The target was a clostridial protein of the ribosomal L7Ae/L30e/S12e/Gadd45 family, possibly a single domain of it. Its site was mostly helical, with a few loop residues alongside, and mixed hydrophobic side chains with charged and polar ones.

Target sequence: MNEETRTLLGFAAKSGNLVSGDNTCRAHLKSIKLVILSKDCSNETAGYFKKQFGNRCYQTGDRYELGIAIGKSPRTVIGIKDSQFARSIEKSMIGSMDEK

The starting design was a 93-residue minibinder: QQTIKFSANSTLSSVLKKGREAMRKYGLTWEDISFSYRSKSGKLVPLSDKQFSKAFLSYMDVKLNSEGESKSEIERKANKAFIDYLEGVAASQ

Predicted starting complex, target first:
Amino acid sequence: MNEETRTLLGFAAKSGNLVSGDNTCRAHLKSIKLVILSKDCSNETAGYFKKQFGNRCYQTGDRYELGIAIGKSPRTVIGIKDSQFARSIEKSMIGSMDEK
Amino acid sequence: QQTIKFSANSTLSSVLKKGREAMRKYGLTWEDISFSYRSKSGKLVPLSDKQFSKAFLSYMDVKLNSEGESKSEIERKANKAFIDYLEGVAASQ
Repeated sequence: MNEETRTLLGFAAKSGNLVSGDNTCRAHLKSIKLVILSKDCSNETAGYFKKQFGNRCYQTGDRYELGIAIGKSPRTVIGIKDSQFARSIEKSMIGSMDEK
Repeated sequence: QQTIKFSANSTLSSVLKKGREAMRKYGLTWEDISFSYRSKSGKLVPLSDKQFSKAFLSYMDVKLNSEGESKSEIERKANKAFIDYLEGVAASQ
């Protein structure tokens, strides 16, 4: 996970512009503009969110990296609620070989 | 918790660098970082998380929407948008 993505996730979290956790994100699908999955999430989790979000679903880092970035315990799923943050985070990952 | 003070002469890159240095030194996350902006008039304005985030997003908006410009010109415009937003916050005090 690159430094720009880590920083954007941190600010989205502290400004109230994301939700996190597999169950929480499933309960808030309509408010989520972009999904970030850890590379170590289960195949079931990845399949579910990729089906729901298609090209608005990315994989990066591991659950510990995602948790640290947002100031929380390990997370396999993050849902970005704000469109400006979502666009910025998505662009930060375009150069990653691990996106999608 | 750490407070990063910065001014109208700062760039977003320099402000974020100071934040990362503080996080590295003290084992913190962005949740533990606060920002205060010294306006062009000299007023020191503590920023809420939403105020700083909006200034940050103003910077990003310029970068993401820029076409056909050099990297240095895009950065100058993006930093201007960042500071202009913060000057608006300071003026509303």

All structures and binding effects here were model predictions, and experiments might show otherwise.

At the outset, binder L16, W30, F35, F52 and F56 gathered around target F11. Binder D49 formed a salt bridge with target K14, and the rest of the binder's second helix ran past target F85, S88 and K91. Each round applied mutations to the best design so far and was compared with it.

The first round changed S to W at position 53 and K to R at position 63, both in the second helix. The serine had rested against target F85, and the lysine had grazed target K91. Predicted binding fell sharply. W53 touched target S15 and F85, and R63 formed a salt bridge with target E4 and a backbone hydrogen bond to K91, but binder L64 lost target S88. The indole may have been too large for the serine's place, nudging the helix aside.

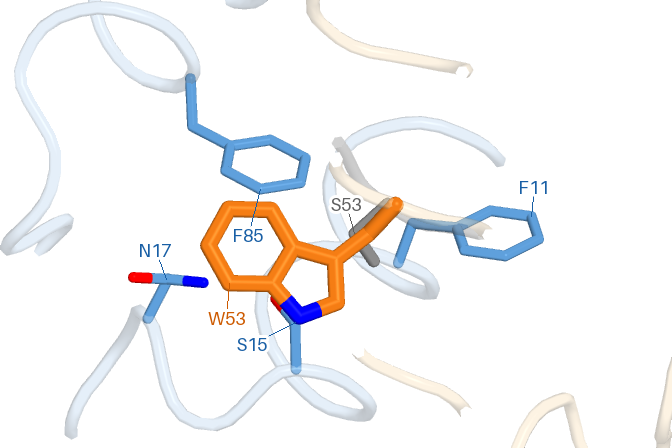
S to W at position 53 near target F11, S15, N17 and F85, with the old side chain gray, the new one orange and target residues blue. The close-ups each come from a single predicted structure, whose polar contacts are dashed; the text goes by what most predictions agree on, which may be fewer bonds.

The second round changed S to V at position 36, on the second strand, and L to E at position 64, in the second helix. The serine had no lasting target contact, while the leucine had lain against target R87, S88 and K91. The modelled effect on binding was favorable, and both mutations were kept. V36 stayed clear of the target, and E64 hydrogen-bonded to S88 while still touching K91. Binder K50 and L57 gained hydrogen bonds, although binder R20 lost its polar links to target E3 and T7. A carboxylate plausibly suited this basic, polar patch better than a leucine.

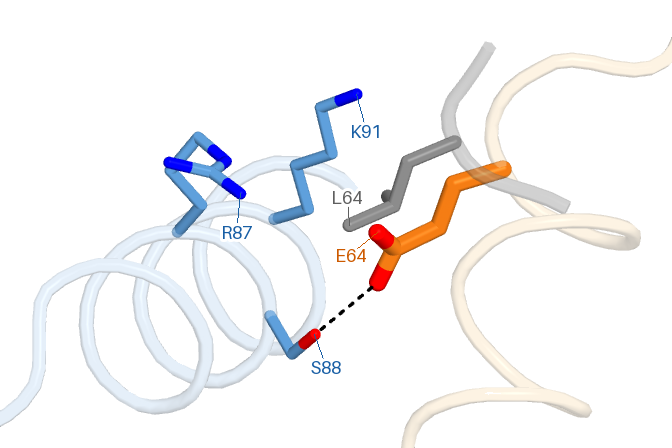
L to E at position 64 beside target R87, S88 and K91.

Next came R to Q at position 20, in the first helix, and D to T at position 49. The arginine had touched target E3, and the aspartate had paired with target K14. Expected binding was far worse than that of the best design so far. Q20 hydrogen-bonded to E3 and T49 to K14, but the salt bridge was gone, as were the hydrogen bonds from binder K50 and L57. Neutral groups were probably poor substitutes opposite charged partners.

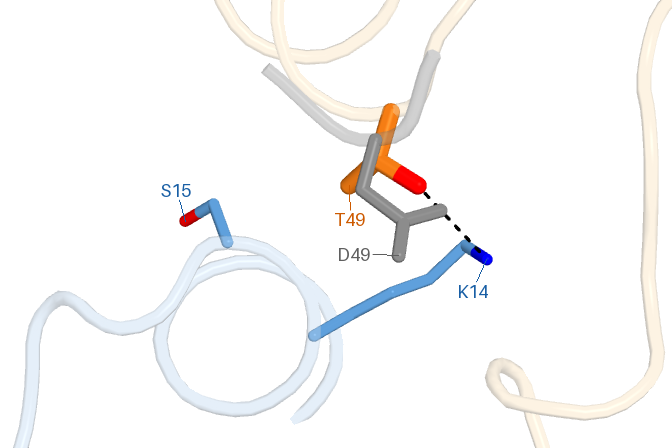
D to T at position 49 beside target K14 and S15.

Round four changed E to Q at position 31, a loop residue that had brushed target K14, I70 and G71, and F to Q at position 56, which had rested on target T7 and L8. Computed binding dropped steeply. Q31 lay against K14, and Q56 touched target F11 instead of T7 and L8. Placing a polar amide in this hydrophobic patch was the likelier cost.

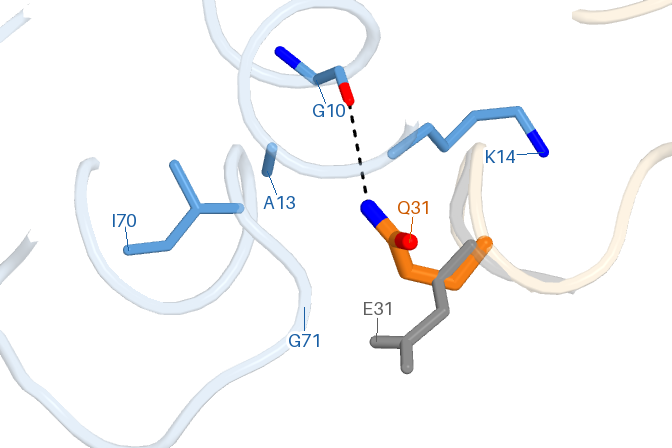
E to Q at position 31 near target A13, K14, I70 and G71.

In round five, L to Y at position 16 accompanied M to H at position 60. The leucine, in the first helix, had contacted target T7 and F11, while the methionine had skimmed target E4 and S88. The predicted effect was strongly unfavorable. The variant could not be placed reliably on the target, so no contacts explained the loss. Either rigid ring might have fitted poorly where an aliphatic chain had been.

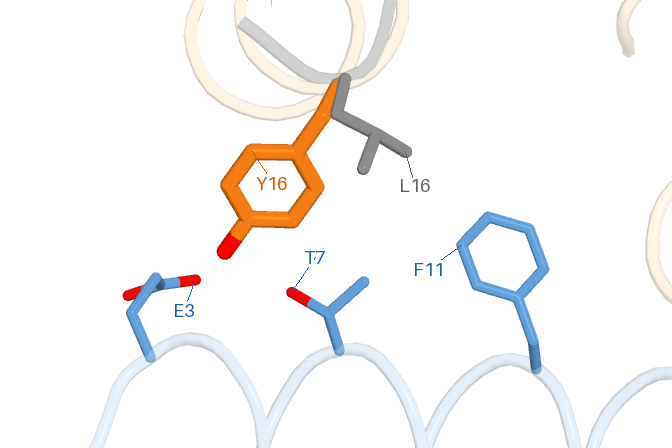
L to Y at position 16, overlaid on the earlier design's pose, near target E3, T7 and F11.

Round six changed W to Q at position 30 and F to L at position 35. The loop tryptophan had covered target T7, G10 and F11 and made a backbone hydrogen bond to K14, and the strand phenylalanine had also met F11. Modelled binding was much poorer than that of the best design so far, and the binding arrangement was again uncertain. A glycine leaves an open spot on a helix that a broad indole can cover, and glutamine probably could not do the same.

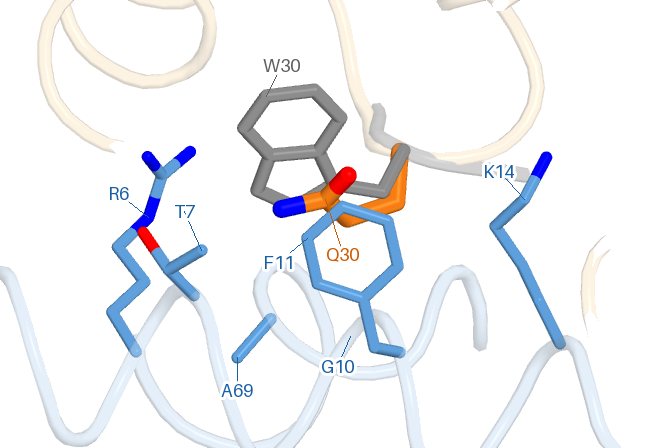
W to Q at position 30 near target T7, G10, F11 and K14.

The seventh round combined E to M at position 31 with K to R at position 63. The glutamate had only fringed target K14, I70 and G71, and the lysine now had no persistent partner. Predicted binding rose, and the pair was carried forward. M31 settled against target A13 and K14, R63 formed a salt bridge with target E4, and binder M60 gained target L8. Both added nonpolar contact and charge pairing could have helped. Since R63 had also appeared in the first round, suspicion for that loss shifted further toward W53.

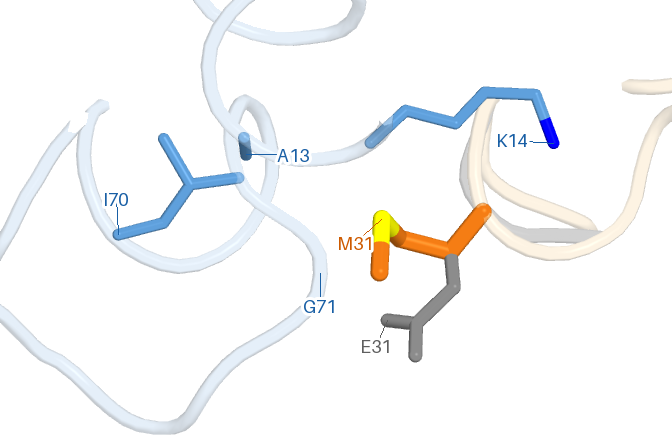
E to M at position 31 near target A13, K14, I70 and G71.

Round eight changed F to R at position 52 and M to F at position 60. These second-helix residues had touched target F11 and L8, respectively. The computed effect on binding was heavily unfavorable. F60 reached target E4 and L8, while R52 still met F11 but brought its positive charge close to target K14. Binder W30 and I33 lost their backbone hydrogen bonds to K14, and binder F35 left F11. Repulsion may have unsettled the center of the interface.

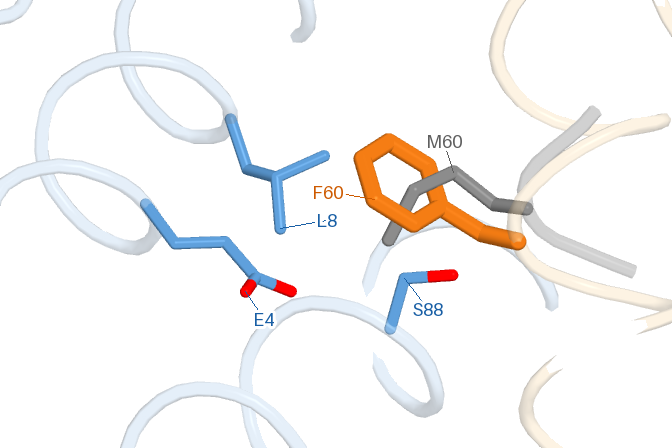
M to F at position 60 near target E4, L8 and S88.

Round nine made four mutations: L to M at position 16, D to N at position 49, M to Q at position 60 and D to A at position 61. The old residues had contacted, in order, target T7 and F11, K14, L8 and, faintly, R87. Expected binding was worse than that of the best design so far. M16 kept only F11, Q60 hardly reached L8, and A61 had no regular contact. N49 hydrogen-bonded to K14 but could not form a salt bridge. Lost charge pairing and looser packing may each have contributed.

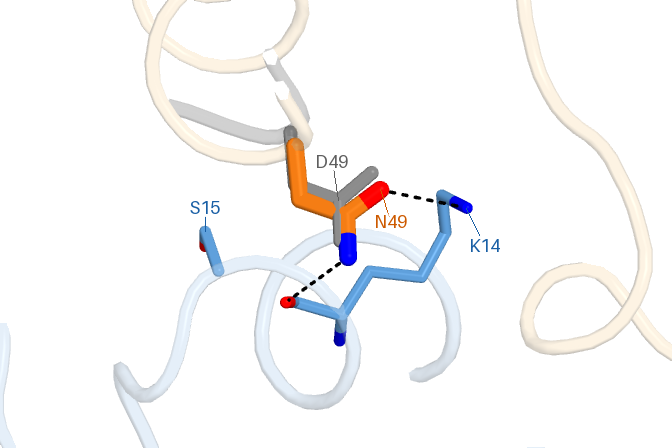
D to N at position 49 beside target K14 and S15.

The tenth round changed S to M at position 53, next to target F85, and F to Y at position 56, next to target L8 and F11. Binding went down markedly in the prediction. M53 still touched F85 and Y56 spanned target T7, L8 and F11, but further along the helix binder M60 lost L8 and binder E64 lost its packing against S88. As in the first round, added bulk seemed to dislodge the helix, though the tyrosine's polar hydroxyl might also have been responsible.

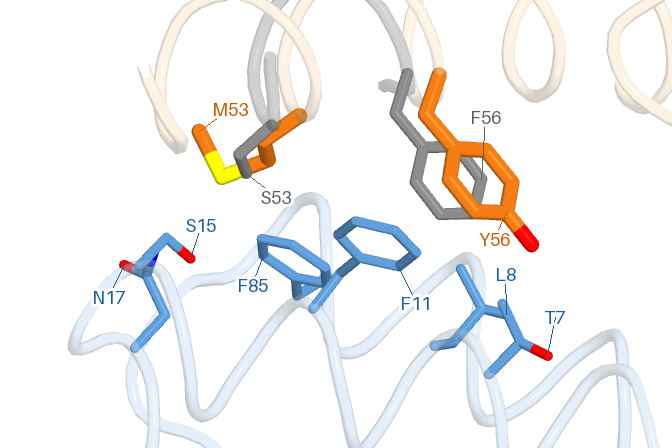
F to Y at position 56 and S to M at position 53 near target T7, L8, F11, S15 and F85.

Round eleven changed S to T at position 7, K to R at position 17, F to L at position 56 and D to N at position 61. The first two sites had no sustained target contact, the phenylalanine had met target L8 and F11, and the aspartate had grazed target R87. The predicted effect was favorable, and all four were retained. Positions 7 and 17 remained out of contact, N61 still grazed R87, and L56 touched only F11. Binder M60 gained target S88, and binder N65 hydrogen-bonded to R87. A smaller but still nonpolar residue at 56 may have let the helix sit closer, although its effect was not isolated.

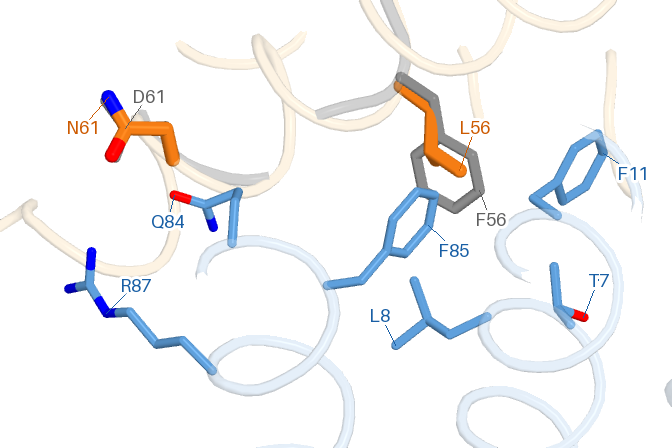
F to L at position 56 and D to N at position 61 near target L8, F11, F85 and R87.

Round twelve paired M to D at position 31 with L to N at position 57. The methionine had lain on target A13 and K14, and the leucine on target Q84 and F85. Modelled binding was far below that of the best design so far. D31 scarcely reached K14, N57 kept Q84 but lost F85, and binder N65 released target R87. A new hydrogen bond from binder S53 to target S15 apparently could not offset the lost hydrophobic contact.

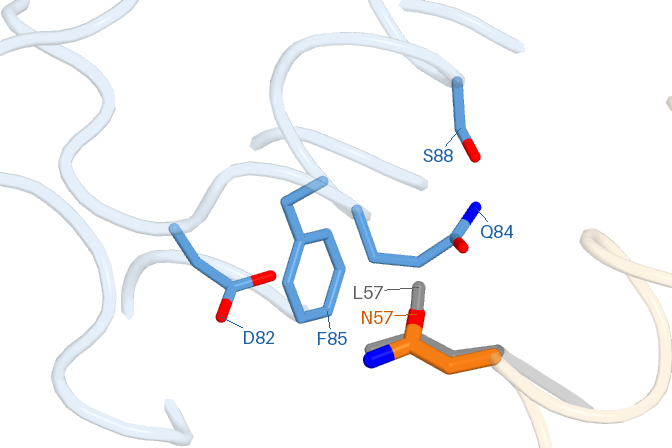
L to N at position 57 near target D82, Q84, F85 and S88.

Round thirteen changed F to L at position 35, which had touched target F11, and K to R at position 50, which had hydrogen-bonded to the backbone of target S15. Predicted binding stayed about the same, and the mutations were not adopted. L35 still met F11, and although R50 lost its contact, binder S53 bonded to S15 instead. Leucine thus seemed tolerable at 35, which pointed to the removal of W30 as the main problem in round six.

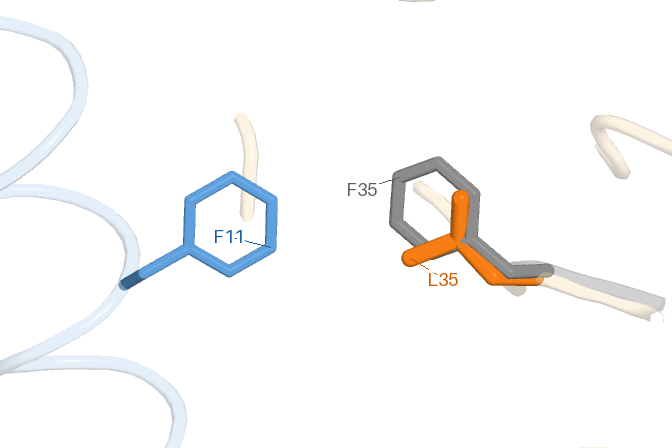
F to L at position 35 beside target F11.

Round fourteen changed R to Y at position 20, T to W at position 29, D to Y at position 49 and E to M at position 75. The first three had contacted target E3, G71 and K14, respectively, while the glutamate, in the third helix, had no steady partner. The computed effect was severely unfavorable, and no dependable complex emerged. Crowding by three new aromatic rings and loss of the K14 salt bridge were possible causes that could not be separated.

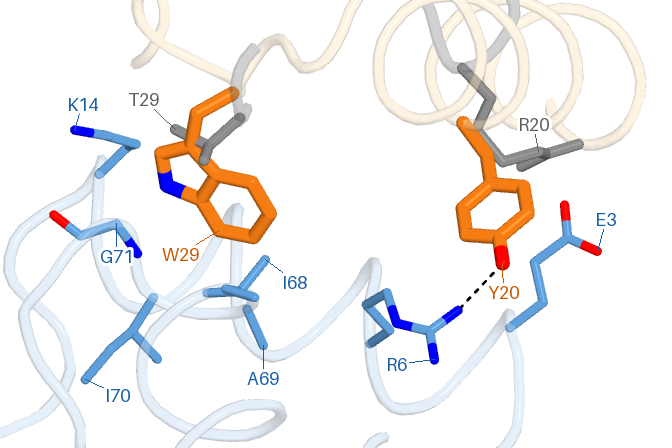
T to W at position 29 and R to Y at position 20 near target E3, R6, K14, I70 and G71.

Round fifteen changed W to K at position 30, which had covered target T7, G10 and F11, and D to W at position 49, the salt-bridge partner of target K14. Expected binding was much weaker than that of the best design so far. The variant's position on the target was too uncertain for contacts to be read, but the result fitted the earlier losses that accompanied replacing either residue.

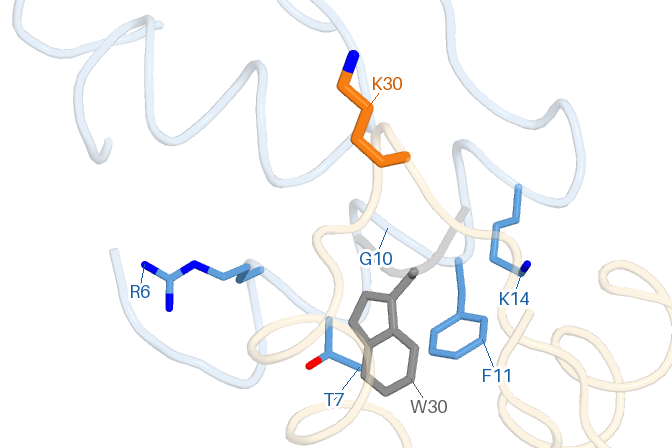
W to K at position 30, overlaid on the earlier design's pose, near target T7, G10, F11 and K14.

Round sixteen changed M to K at position 31, which had rested on target A13 and K14, and N to D at position 61, at the edge of target R87. Modelled binding held roughly level, and neither mutation was kept. K31 hydrogen-bonded to the backbone of target G71, D61 had no stable contact, and binder N65 lost its bond to R87. The new hydrogen bond may have made up for the lost contacts.

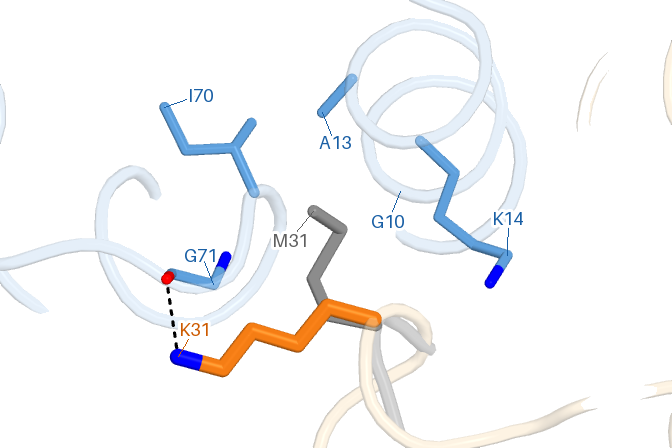
M to K at position 31 near target A13, K14, I70 and G71.

The best design overall was the one from round eleven, which also carried the mutations of rounds two and seven. It was predicted to bind far better than the starting design, with a confidently modelled interface in which binder E64 also formed a salt bridge with target R87.

Its sequence was: QQTIKFTANSTLSSVLRKGREAMRKYGLTWMDISFVYRSKSGKLVPLSDKQFSKALLSYMNVRENSEGESKSEIERKANKAFIDYLEGVAASQ

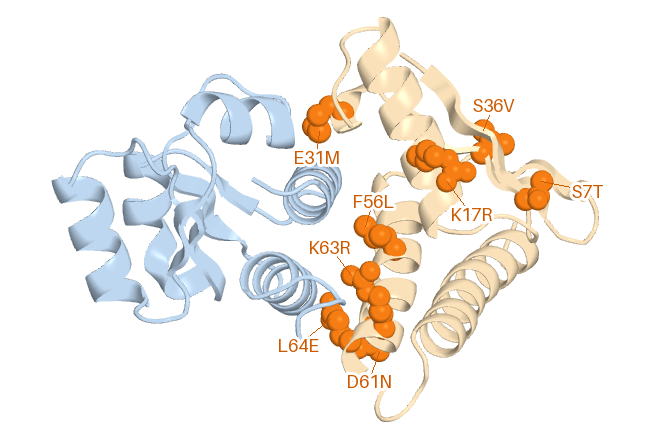
The final complex, with the target pale blue, the binder pale orange and side chains that differ from the start as orange spheres.

The predictions favored a binder that surrounded target F11 with nonpolar side chains: L16, W30, F52, leucine at 56, and phenylalanine or leucine at 35. Around this core they favored a small serine at 53, leucine at 57 against target F85, methionine at 60 against target L8, and a long side chain, methionine or lysine, at 31. Complementary charges completed the interface, with binder D49 facing target K14, R63 facing E4, and E64 facing R87 and K91. Because mutations always came in groups, these preferences remained inferences. The predictions argued against removing W30 or the charge at 49, placing a positive residue at 52 beside target K14, putting polar side chains at 56, 57 or 60, and adding bulk at 53 or rings at 16 and 60.